# Mutational analysis of a minibinder against a putative bacterial endonuclease

The surface that the binder covered on its target, a putative bacterial endonuclease, combined helices, a patch of strand and a loop. It was rich in arginine and lysine, with tyrosine and leucine offering nonpolar surface among the charges. The binder was a helical protein of 93 residues.

Target sequence: MEHSTKPVLQQWWVYMLKCADSTFYTGVTTDLDRRLAEHNGDRAGKGARYTRARRPVELVWHEAGHDRSSALKREYQLKQLSRNEKRLLCIKG

Starting binder sequence: SMLDERILAEYRRKLDLILRQFREAVRANDEDGAFHFRGQMNEIQLEGVDAAEDRGMSEESADRLEEMIDRYVAIIEREMKAYMGRRAAEAAQ

Structure prediction before any mutation:
Amino acid sequence: MEHSTKPVLQQWWVYMLKCADSTFYTGVTTDLDRRLAEHNGDRAGKGARYTRARRPVELVWHEAGHDRSSALKREYQLKQLSRNEKRLLCIKG
Amino acid sequence: SMLDERILAEYRRKLDLILRQFREAVRANDEDGAFHFRGQMNEIQLEGVDAAEDRGMSEESADRLEEMIDRYVAIIEREMKAYMGRRAAEAAQ
């Protein structure tokens, strides 16, 4: 068996949530469905203090196909966007 | 409490170490390393206060911990922005 990487085992996602106060939260994860459940309190004992204080939160954008390094770089780029730029990013069409 | 002060000290040492490692990566012009350690700081901001509260930290001490974490995050974000700015200027030459 030949492996140069293990994309099945370590796929990373970059994602953005819209919080109840209309602010945005950006993050990275290896399991998007699990992380979303944590942010909304559907899994006990996990969550971000920022999003917990601002529930409900809505997944408004995500991007697959990353390794850890590229996900962190992409997440940094998203954090540099203005609120309006983040809003425009999340509009499809 | 003695538990709360112990937990605060543990986090301060961890945050200091991450910031030192980040700065070492920046000095070495190790962009991937800088993103890696910035990522570790962001993970603490996401989960650190919840983890401390699960260990029995009082609400008052949890607020102090959050403030401490936020100060370290502000430092690393400022230094990352400065570093990436120097990288962009270097690329434009």
């Amino acid at each position: 068996m030949e492996h140069s990487t293990k994309p099945v085992l370590q796929q990373w996602w970059v994602y953005m949530l819209k919080c109840a106060d209309s602010t945005f939260y950006t993050g990275v994860t290896t399991d998007l469905d699990r992380r979303l459940a944590e942010h909304n309190g559907d899994r006990a004992g996990k969550g971000a203090r920022y999003t917990r204080a601002r529930r409900p939160v809505e997944l408004v954008w995500h991007e697959a196909g990353h390794d850890r390094s590229s996900a962190l770089k992409r997440e940094y780029q998203l954090k540099q966007l203005s609120r309006n730029e983040k809003r425009l990013l999340c509009i499809k069409g | 409490s003695m538990l709360d002060e112990r937990i605060l000290a543990e986090y301060r040492r961890k945050l200091d170490l991450i910031l030192r490692q980040f700065r070492e990566a920046v000095r070495a012009n190790d962009e991937d390393g800088a993103f890696h350690f910035r990522g570790q700081m962001n993970e603490i901001q996401l989960e650190g206060v919840d983890a401390a509260e699960d260990r029995g930290m009082s609400e008052e001490s949890a607020d102090r911990l959050e403030e401490m974490i936020d100060r370290y995050v502000a430092i690393i974000e400022r230094e990352m922005k400065a570093y990436m700015g120097r990288r962009a200027a270097e690329a434009a030459q």

At one end of the starting interface, binder Phe35, Arg38, Met80 and Met84 gathered around target Tyr76. In the middle, binder His36 and Glu43 engaged target Arg68, and at the other end acidic binder residues paired with target Arg49 and Arg52. All structures and binding effects described here were computed, not measured. A script chose the mutations and applied each set to the binder in the best design so far.

## Phenylalanine 35 to methionine, arginine 38 to tryptophan, lysine 81 to phenylalanine

Against the starting design, this variant lost heavily on predicted affinity and could not be placed reliably. Binder Phe35 had rested against target Leu72, Lys73 and Tyr76, and binder Arg38 had formed a salt bridge with target Glu75, which tryptophan cannot do. Binder Lys81 had been peripheral, but the three effects could not be separated.

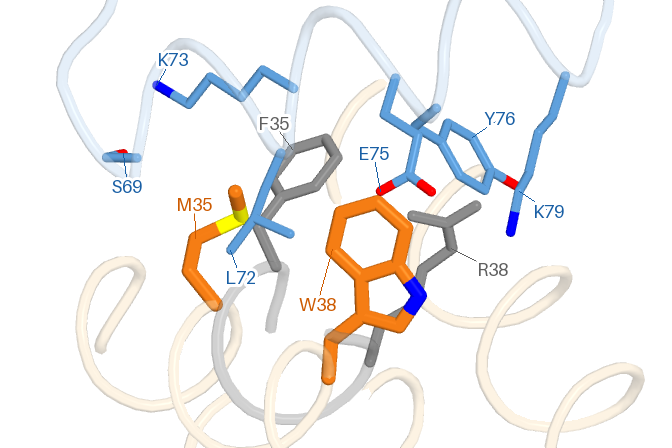
Methionine 35 and tryptophan 38 near target Leu72, Glu75 and Tyr76, with old side chains gray, new ones orange and target residues blue. Throughout, dashed lines are the polar contacts of just the one model drawn; the description keeps to bonds found in a majority of the models.

## Leucine 46 to phenylalanine

In predicted binding, this variant was improved, and it became the best design so far. The leucine had leaned on target Tyr25, whereas the phenylalanine lay against target Arg35, Glu38, His39, Gly47 and Ala48. Binder Glu43 also gained a salt bridge with target Arg35. The broad, flat ring probably filled the space between helix and loop better than leucine.

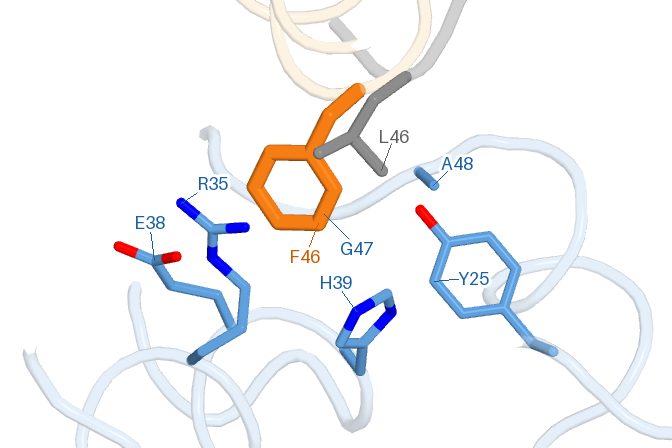
Leucine 46 to phenylalanine, with target Tyr25, Arg35 and His39.

## Aspartate 63 to tyrosine, glutamate 66 to tyrosine, methionine 80 to phenylalanine

Introducing these mutations gave much looser predicted binding and no dependable complex. Binder Asp63 and Glu66 had both paired with target Arg49, and binder Met80 had touched target Tyr76. Losing two carboxylates beside an arginine was a plausible cause, as was the bulk of three new rings.

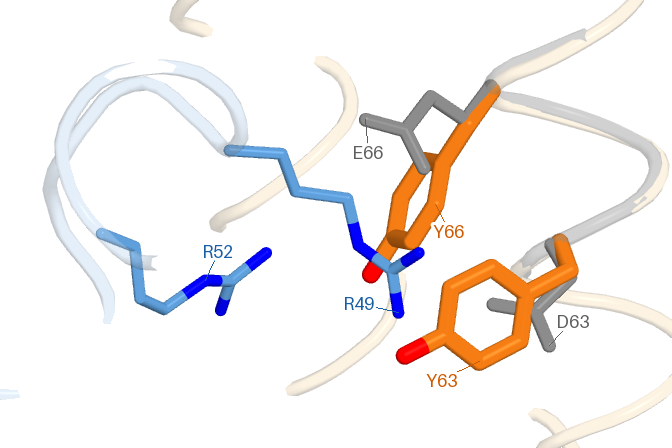
Tyrosines 63 and 66, overlaid on the earlier pose, near target Arg49 and Arg52.

## Valine 49 to alanine, glutamate 66 to aspartate, tyrosine 83 to phenylalanine

The computed verdict for binding was improvement, and all three mutations were carried forward. Binder residue 49 moved its contact from target Arg49 to Lys46, and binder residue 66 switched its salt bridge from target Arg49 to Arg52. Binder Glu67 took up target Arg49, although binder Asp50 approached the like-charged target Glu38. Binder residue 83 made no lasting contact in either form. The shorter side chains may have let the target loop settle more favorably.

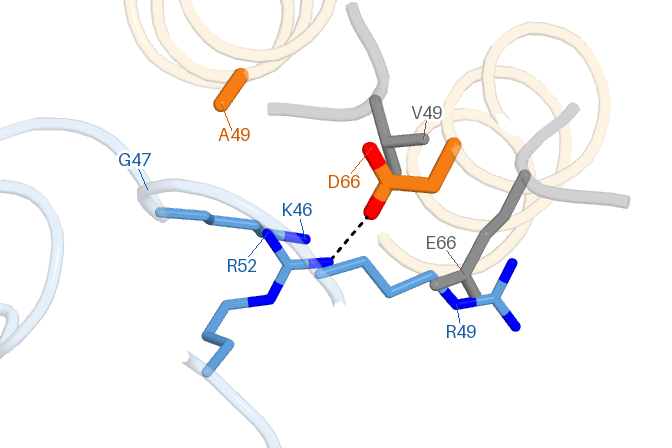
Alanine 49 and aspartate 66 beside target Lys46, Arg49 and Arg52.

## Arginine 38 to lysine, alanine 49 to lysine, aspartate 50 to asparagine

In this variant, the modelled interaction was greatly weakened, and its geometry was uncertain. Binder Asn50 should have relieved repulsion from target Glu38, but binder Lys49 put a long, positive side chain where alanine had met target Lys46. Binder Lys38 may also have matched target Glu75 and Tyr76 less well than arginine.

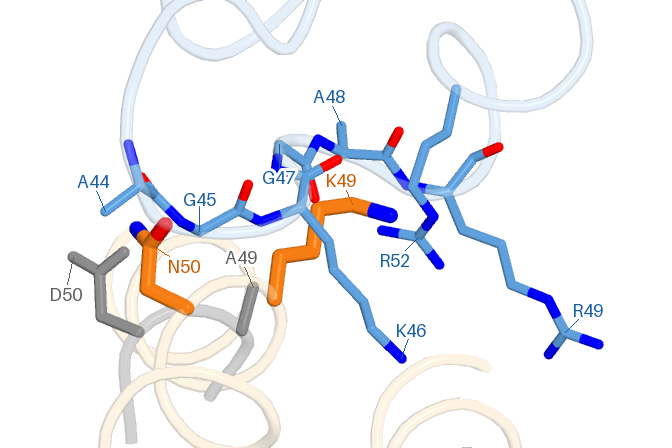
Lysine 49 and asparagine 50, overlaid on the earlier pose, near target Lys46, Arg49 and Arg52.

## Arginine 38 to alanine, alanine 62 to glutamate, glutamate 77 to aspartate

Comparison of predicted binding gave a large advantage to the best design so far. Binder Ala38 reached neither target Glu75 nor Tyr76, and binder Ala49 and Glu67 also lost their contacts. Binder residues 62 and 77 had only grazed the target, so removing the arginine was the likeliest cause, although it was not tested alone.

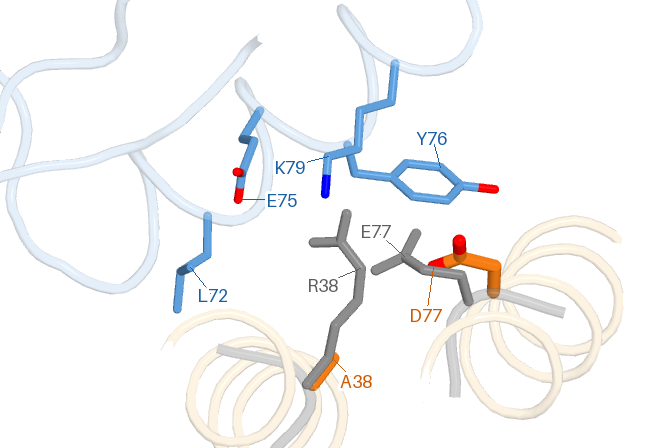
Alanine 38 and aspartate 77 with target Glu75, Tyr76 and Lys79.

## Glutamate 43 to aspartate, phenylalanine 46 to tyrosine, aspartate 66 to threonine

Against the best design so far, this variant lost substantially on predicted affinity. Of the ring's partners, binder Tyr46 kept only target Arg35, perhaps because its hydroxyl fitted poorly. Binder Asp43 paired with target Arg68 instead of Arg35, and the neutral binder Thr66 gave up the salt bridge to target Arg52.

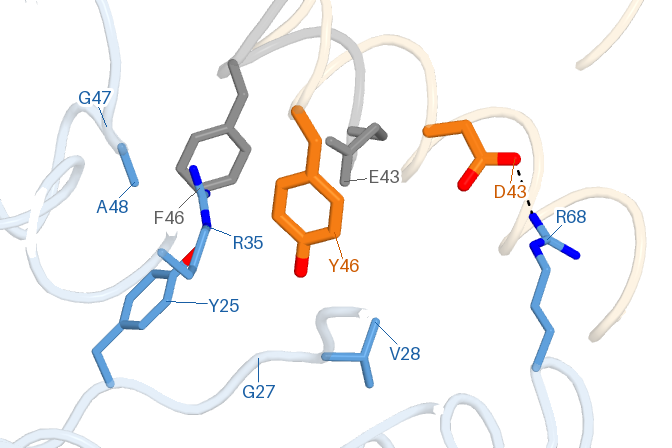
Tyrosine 46 and aspartate 43 with target Tyr25, Arg35 and Arg68.

## Aspartate 32 to tryptophan, glutamine 40 to tryptophan, phenylalanine 46 to threonine

Predicted binding was severely impaired, and no trustworthy placement emerged. The mutations removed the binder carboxylate paired with target Lys73, added bulk near target Arg68 and replaced the binder ring at 46 with a small polar group. Any of these could have contributed.

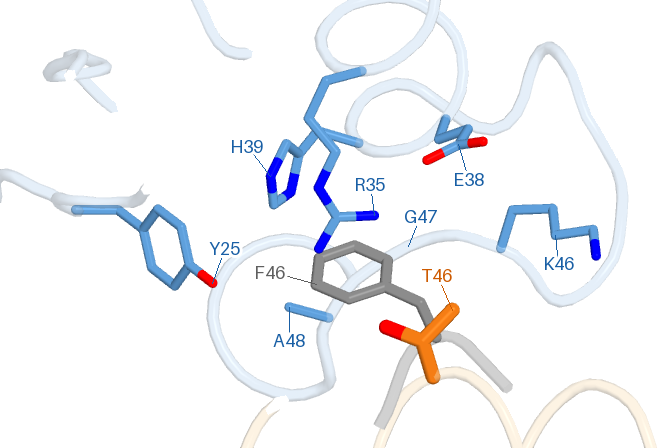
Phenylalanine 46 to threonine, with target Arg35, His39 and Ala48.

## Phenylalanine 46 to arginine, alanine 49 to serine, glutamate 53 to glycine

These mutations produced far looser predicted binding, and the binder shifted. Binder Arg46 made a backbone hydrogen bond with target Arg49 and paired with target Glu75, which binder Arg38 relinquished. Binder Ser49 and Gly53 held no stable contact, and binder His36 and Glu43 lost their bonds to target Arg68 and Arg35. New salt bridges elsewhere apparently did not compensate.

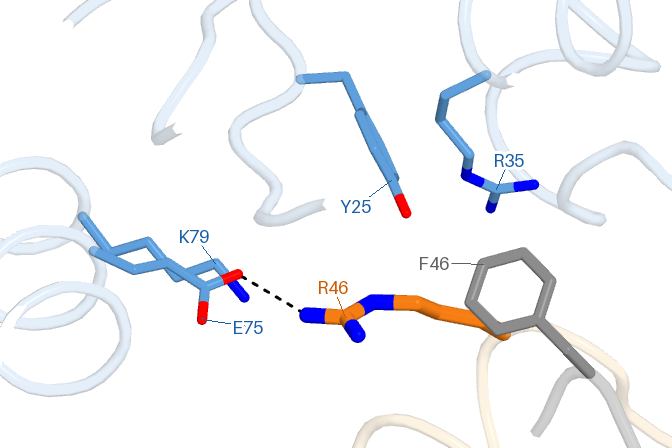
Phenylalanine 46 to arginine near target Arg35 and Glu75, with the old binder superposed on the new pose.

## Glutamine 40 to tyrosine, glutamate 77 to aspartate, lysine 81 to histidine

The verdict for predicted binding was impairment. Binder Tyr40 and His81 remained at the margin, like their predecessors, and binder Asp77 lost a faint contact with target Lys79. These changes explained little, but binder Arg38 also ceased to lie against target Tyr76, suggesting an indirect cost.

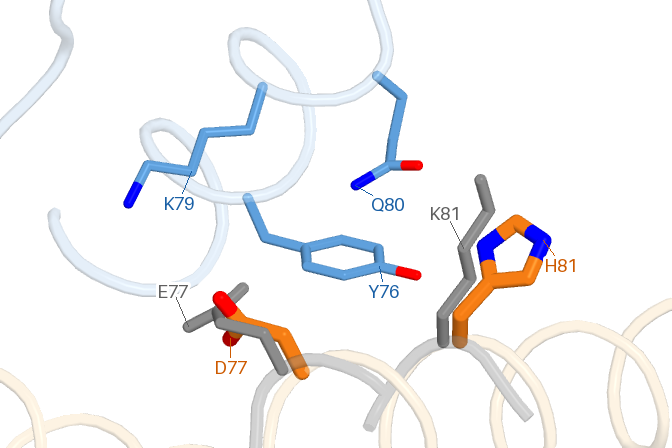
Histidine 81 and aspartate 77 with target Tyr76, Lys79 and Gln80.

## Phenylalanine 46 to leucine, alanine 49 to valine, aspartate 66 to glutamate

The modelled interaction was greatly weakened in this variant, which restored the starting sequence except for Phe83. The binder shifted, its Val49 and Glu66 returned to target Arg49, and several original salt bridges reappeared. Binder Leu46, however, only skimmed the surface, consistent with the value of an aromatic ring there.

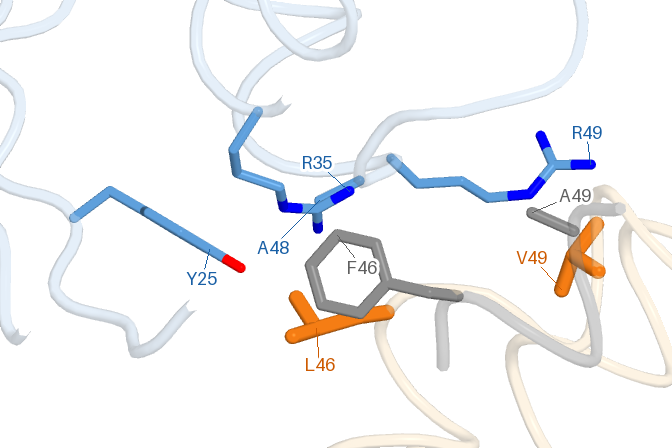
Leucine 46 and valine 49 near target Tyr25, Arg35 and Arg49, with the old binder superposed on the new pose.

## Lysine 81 to arginine

Comparison with the best design so far gave roughly a tie in predicted binding, and lysine was retained. Both side chains merely brushed target Tyr76 and Gln80, so exchanging one positive group for another at the rim seemed to matter little.

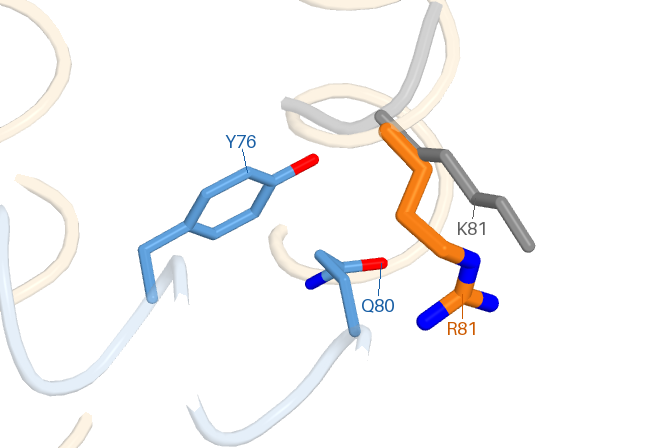
Lysine 81 to arginine, with target Tyr76 and Gln80.

## Glutamate 53 to asparagine, lysine 81 to threonine, methionine 84 to tryptophan

This variant lost by a wide margin on predicted affinity. Binder Thr81 gained a hydrogen bond to target Tyr76, and binder Trp84 kept methionine's contact with that ring. At the other end, binder Asn53 made no lasting contact, and binder Ala49 and Glu67 lost target Lys46 and Arg49. That rearrangement may have been costly, but other contacts formed nearby, leaving the explanation incomplete.

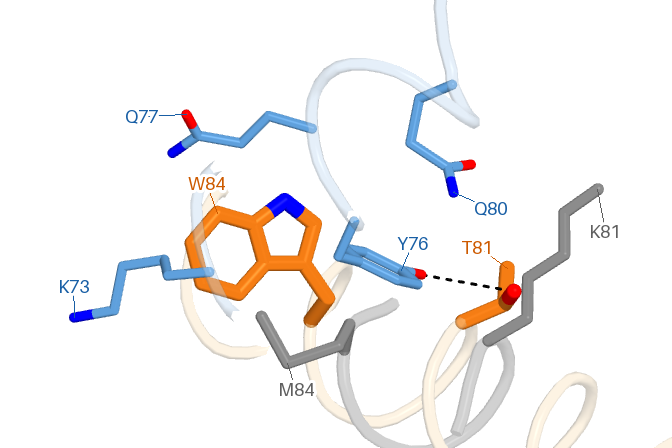
Tryptophan 84 and threonine 81 with target Lys73, Tyr76 and Gln80.

## Glutamine 45 to arginine, alanine 49 to glutamine, aspartate 70 to serine

In computed binding, this variant was badly impaired, with no reliable arrangement on the target. Binder Gln45 and Ala49 had faced the target loop around Lys46 and Gly47, and binder Asp70 had paired with target Arg49. More bulk and a more positive charge probably suited this basic region poorly.

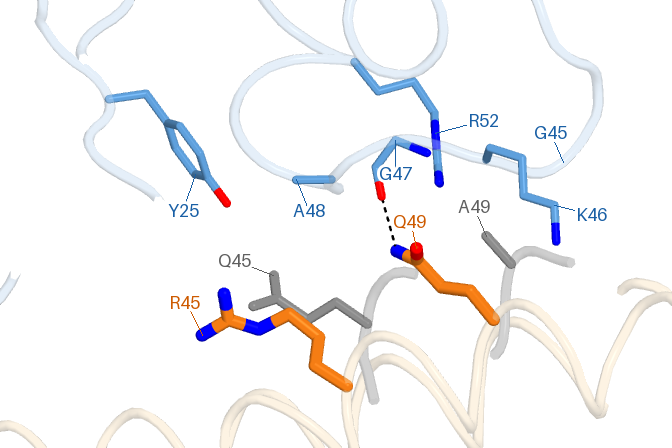
Glutamine 49 and arginine 45 with target Lys46, Gly47 and Ala48.

## Arginine 20 to lysine, arginine 38 to tyrosine, phenylalanine 46 to glutamate

Much looser predicted binding followed these mutations. Binder Tyr38 still touched target Tyr76 but lacked the salt bridge to target Glu75. Binder Glu46 made polar bonds with target Tyr25, Arg35 and Arg49, yet approached the like-charged target Glu75, and those bonds may not have repaid the cost of shedding water. Binder residue 20 stayed outside the interface.

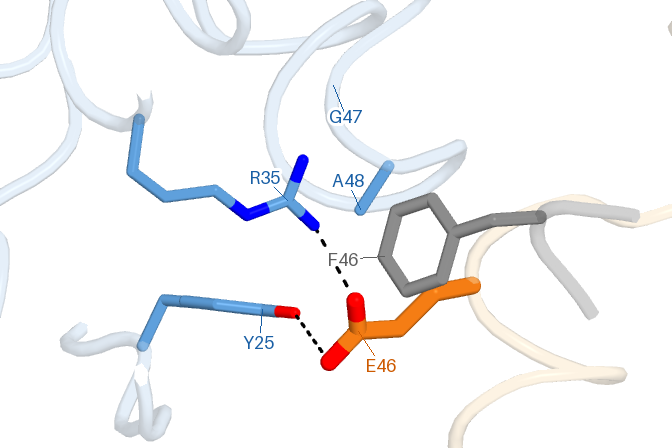
Phenylalanine 46 to glutamate near target Tyr25 and Arg35, with the old binder superposed on the new pose.

## Glutamine 40 to aspartate, aspartate 66 to glutamate, glutamate 67 to aspartate

The predicted verdict for binding was improvement, and this variant became the best design so far. Binder Asp40 turned a glancing contact with target Arg68 into a salt bridge. Binder Glu66 kept its bridge to target Arg52 while also lying against target Arg49, with which binder Asp67 remained paired. Binder Asp50 gained a hydrogen bond to the backbone of target Lys46. Together, the mutations appeared to fit the binder's acids more closely to the basic surface.

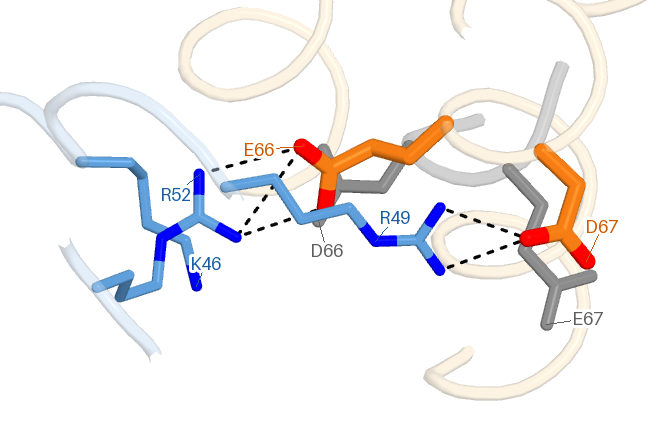
Glutamate 66 and aspartate 67 with target Lys46, Arg49 and Arg52.

## Phenylalanine 35 to tryptophan, aspartate 70 to glutamine, methionine 84 to threonine

The predicted interaction was sharply weakened, and the complex could not be modelled with confidence. Tryptophan may have been too large for the patch formed by target Leu72, Lys73 and Tyr76, and threonine too short to reach that tyrosine. Glutamine also removed a charge partner of target Arg49.

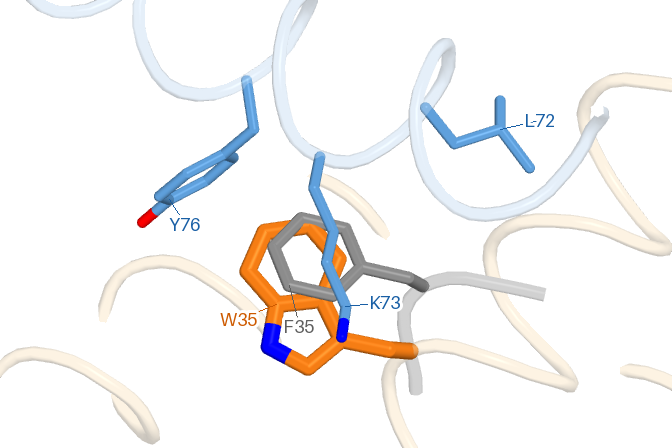
Phenylalanine 35 to tryptophan, with target Leu72, Lys73 and Tyr76.

## Phenylalanine 35 to asparagine, phenylalanine 46 to isoleucine, aspartate 67 to glutamine

In predicted binding, the advantage lay strongly with the best design so far, and the variant found no convincing position. Both of the binder's interface phenylalanines were removed, along with an acid facing target Arg49, which probably undermined three parts of the site at once.

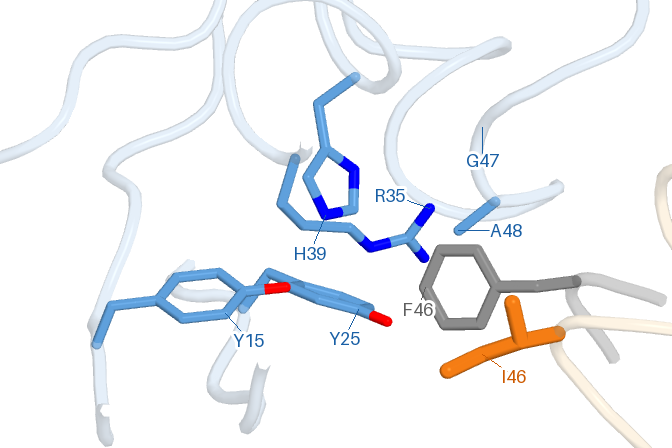
Phenylalanine 46 to isoleucine, with target Tyr25, Arg35 and His39.

## The resulting design and the preferences of the target

The best design overall carried glutamine 40 to aspartate, leucine 46 to phenylalanine, valine 49 to alanine, glutamate 67 to aspartate and tyrosine 83 to phenylalanine, with position 66 restored to glutamate. It was predicted to bind far better than the starting design, through a confidently modelled interface.

Final binder sequence: SMLDERILAEYRRKLDLILRQFREAVRANDEDGAFHFRGDMNEIQFEGADAAEDRGMSEESADRLEDMIDRYVAIIEREMKAFMGRRAAEAAQ

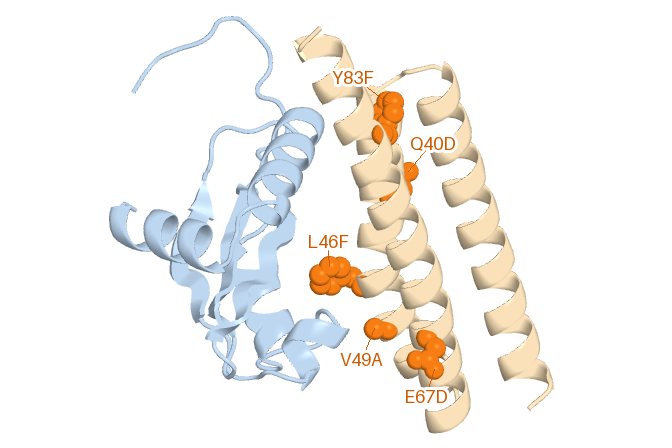
The final complex, with the target pale blue, the binder pale orange and side chains that differ from the start as orange spheres.

The predictions favored two packing sites. At one, binder Phe35, Met80 and Met84 surrounded target Tyr76, joined by binder Arg38, which also paired with target Glu75. At the other, binder Phe46 lay against target Arg35, His39, Gly47 and Ala48, with the small binder Ala49 beside the loop. They also favored acids opposite the target's bases: binder Asp32 for target Lys73, binder Asp40 (with His36) for target Arg68, and binder Asp63, Glu66, Asp67 and Asp70 for target Arg49 and Arg52.

The predictions disfavored variants that replaced binder Phe35, Arg38 or Phe46, neutralized the acidic cluster, or added bulk and positive charge beside the target loop. Only the benefit of Phe46 was isolated by a single mutation, so the other preferences remained inferences from combined changes.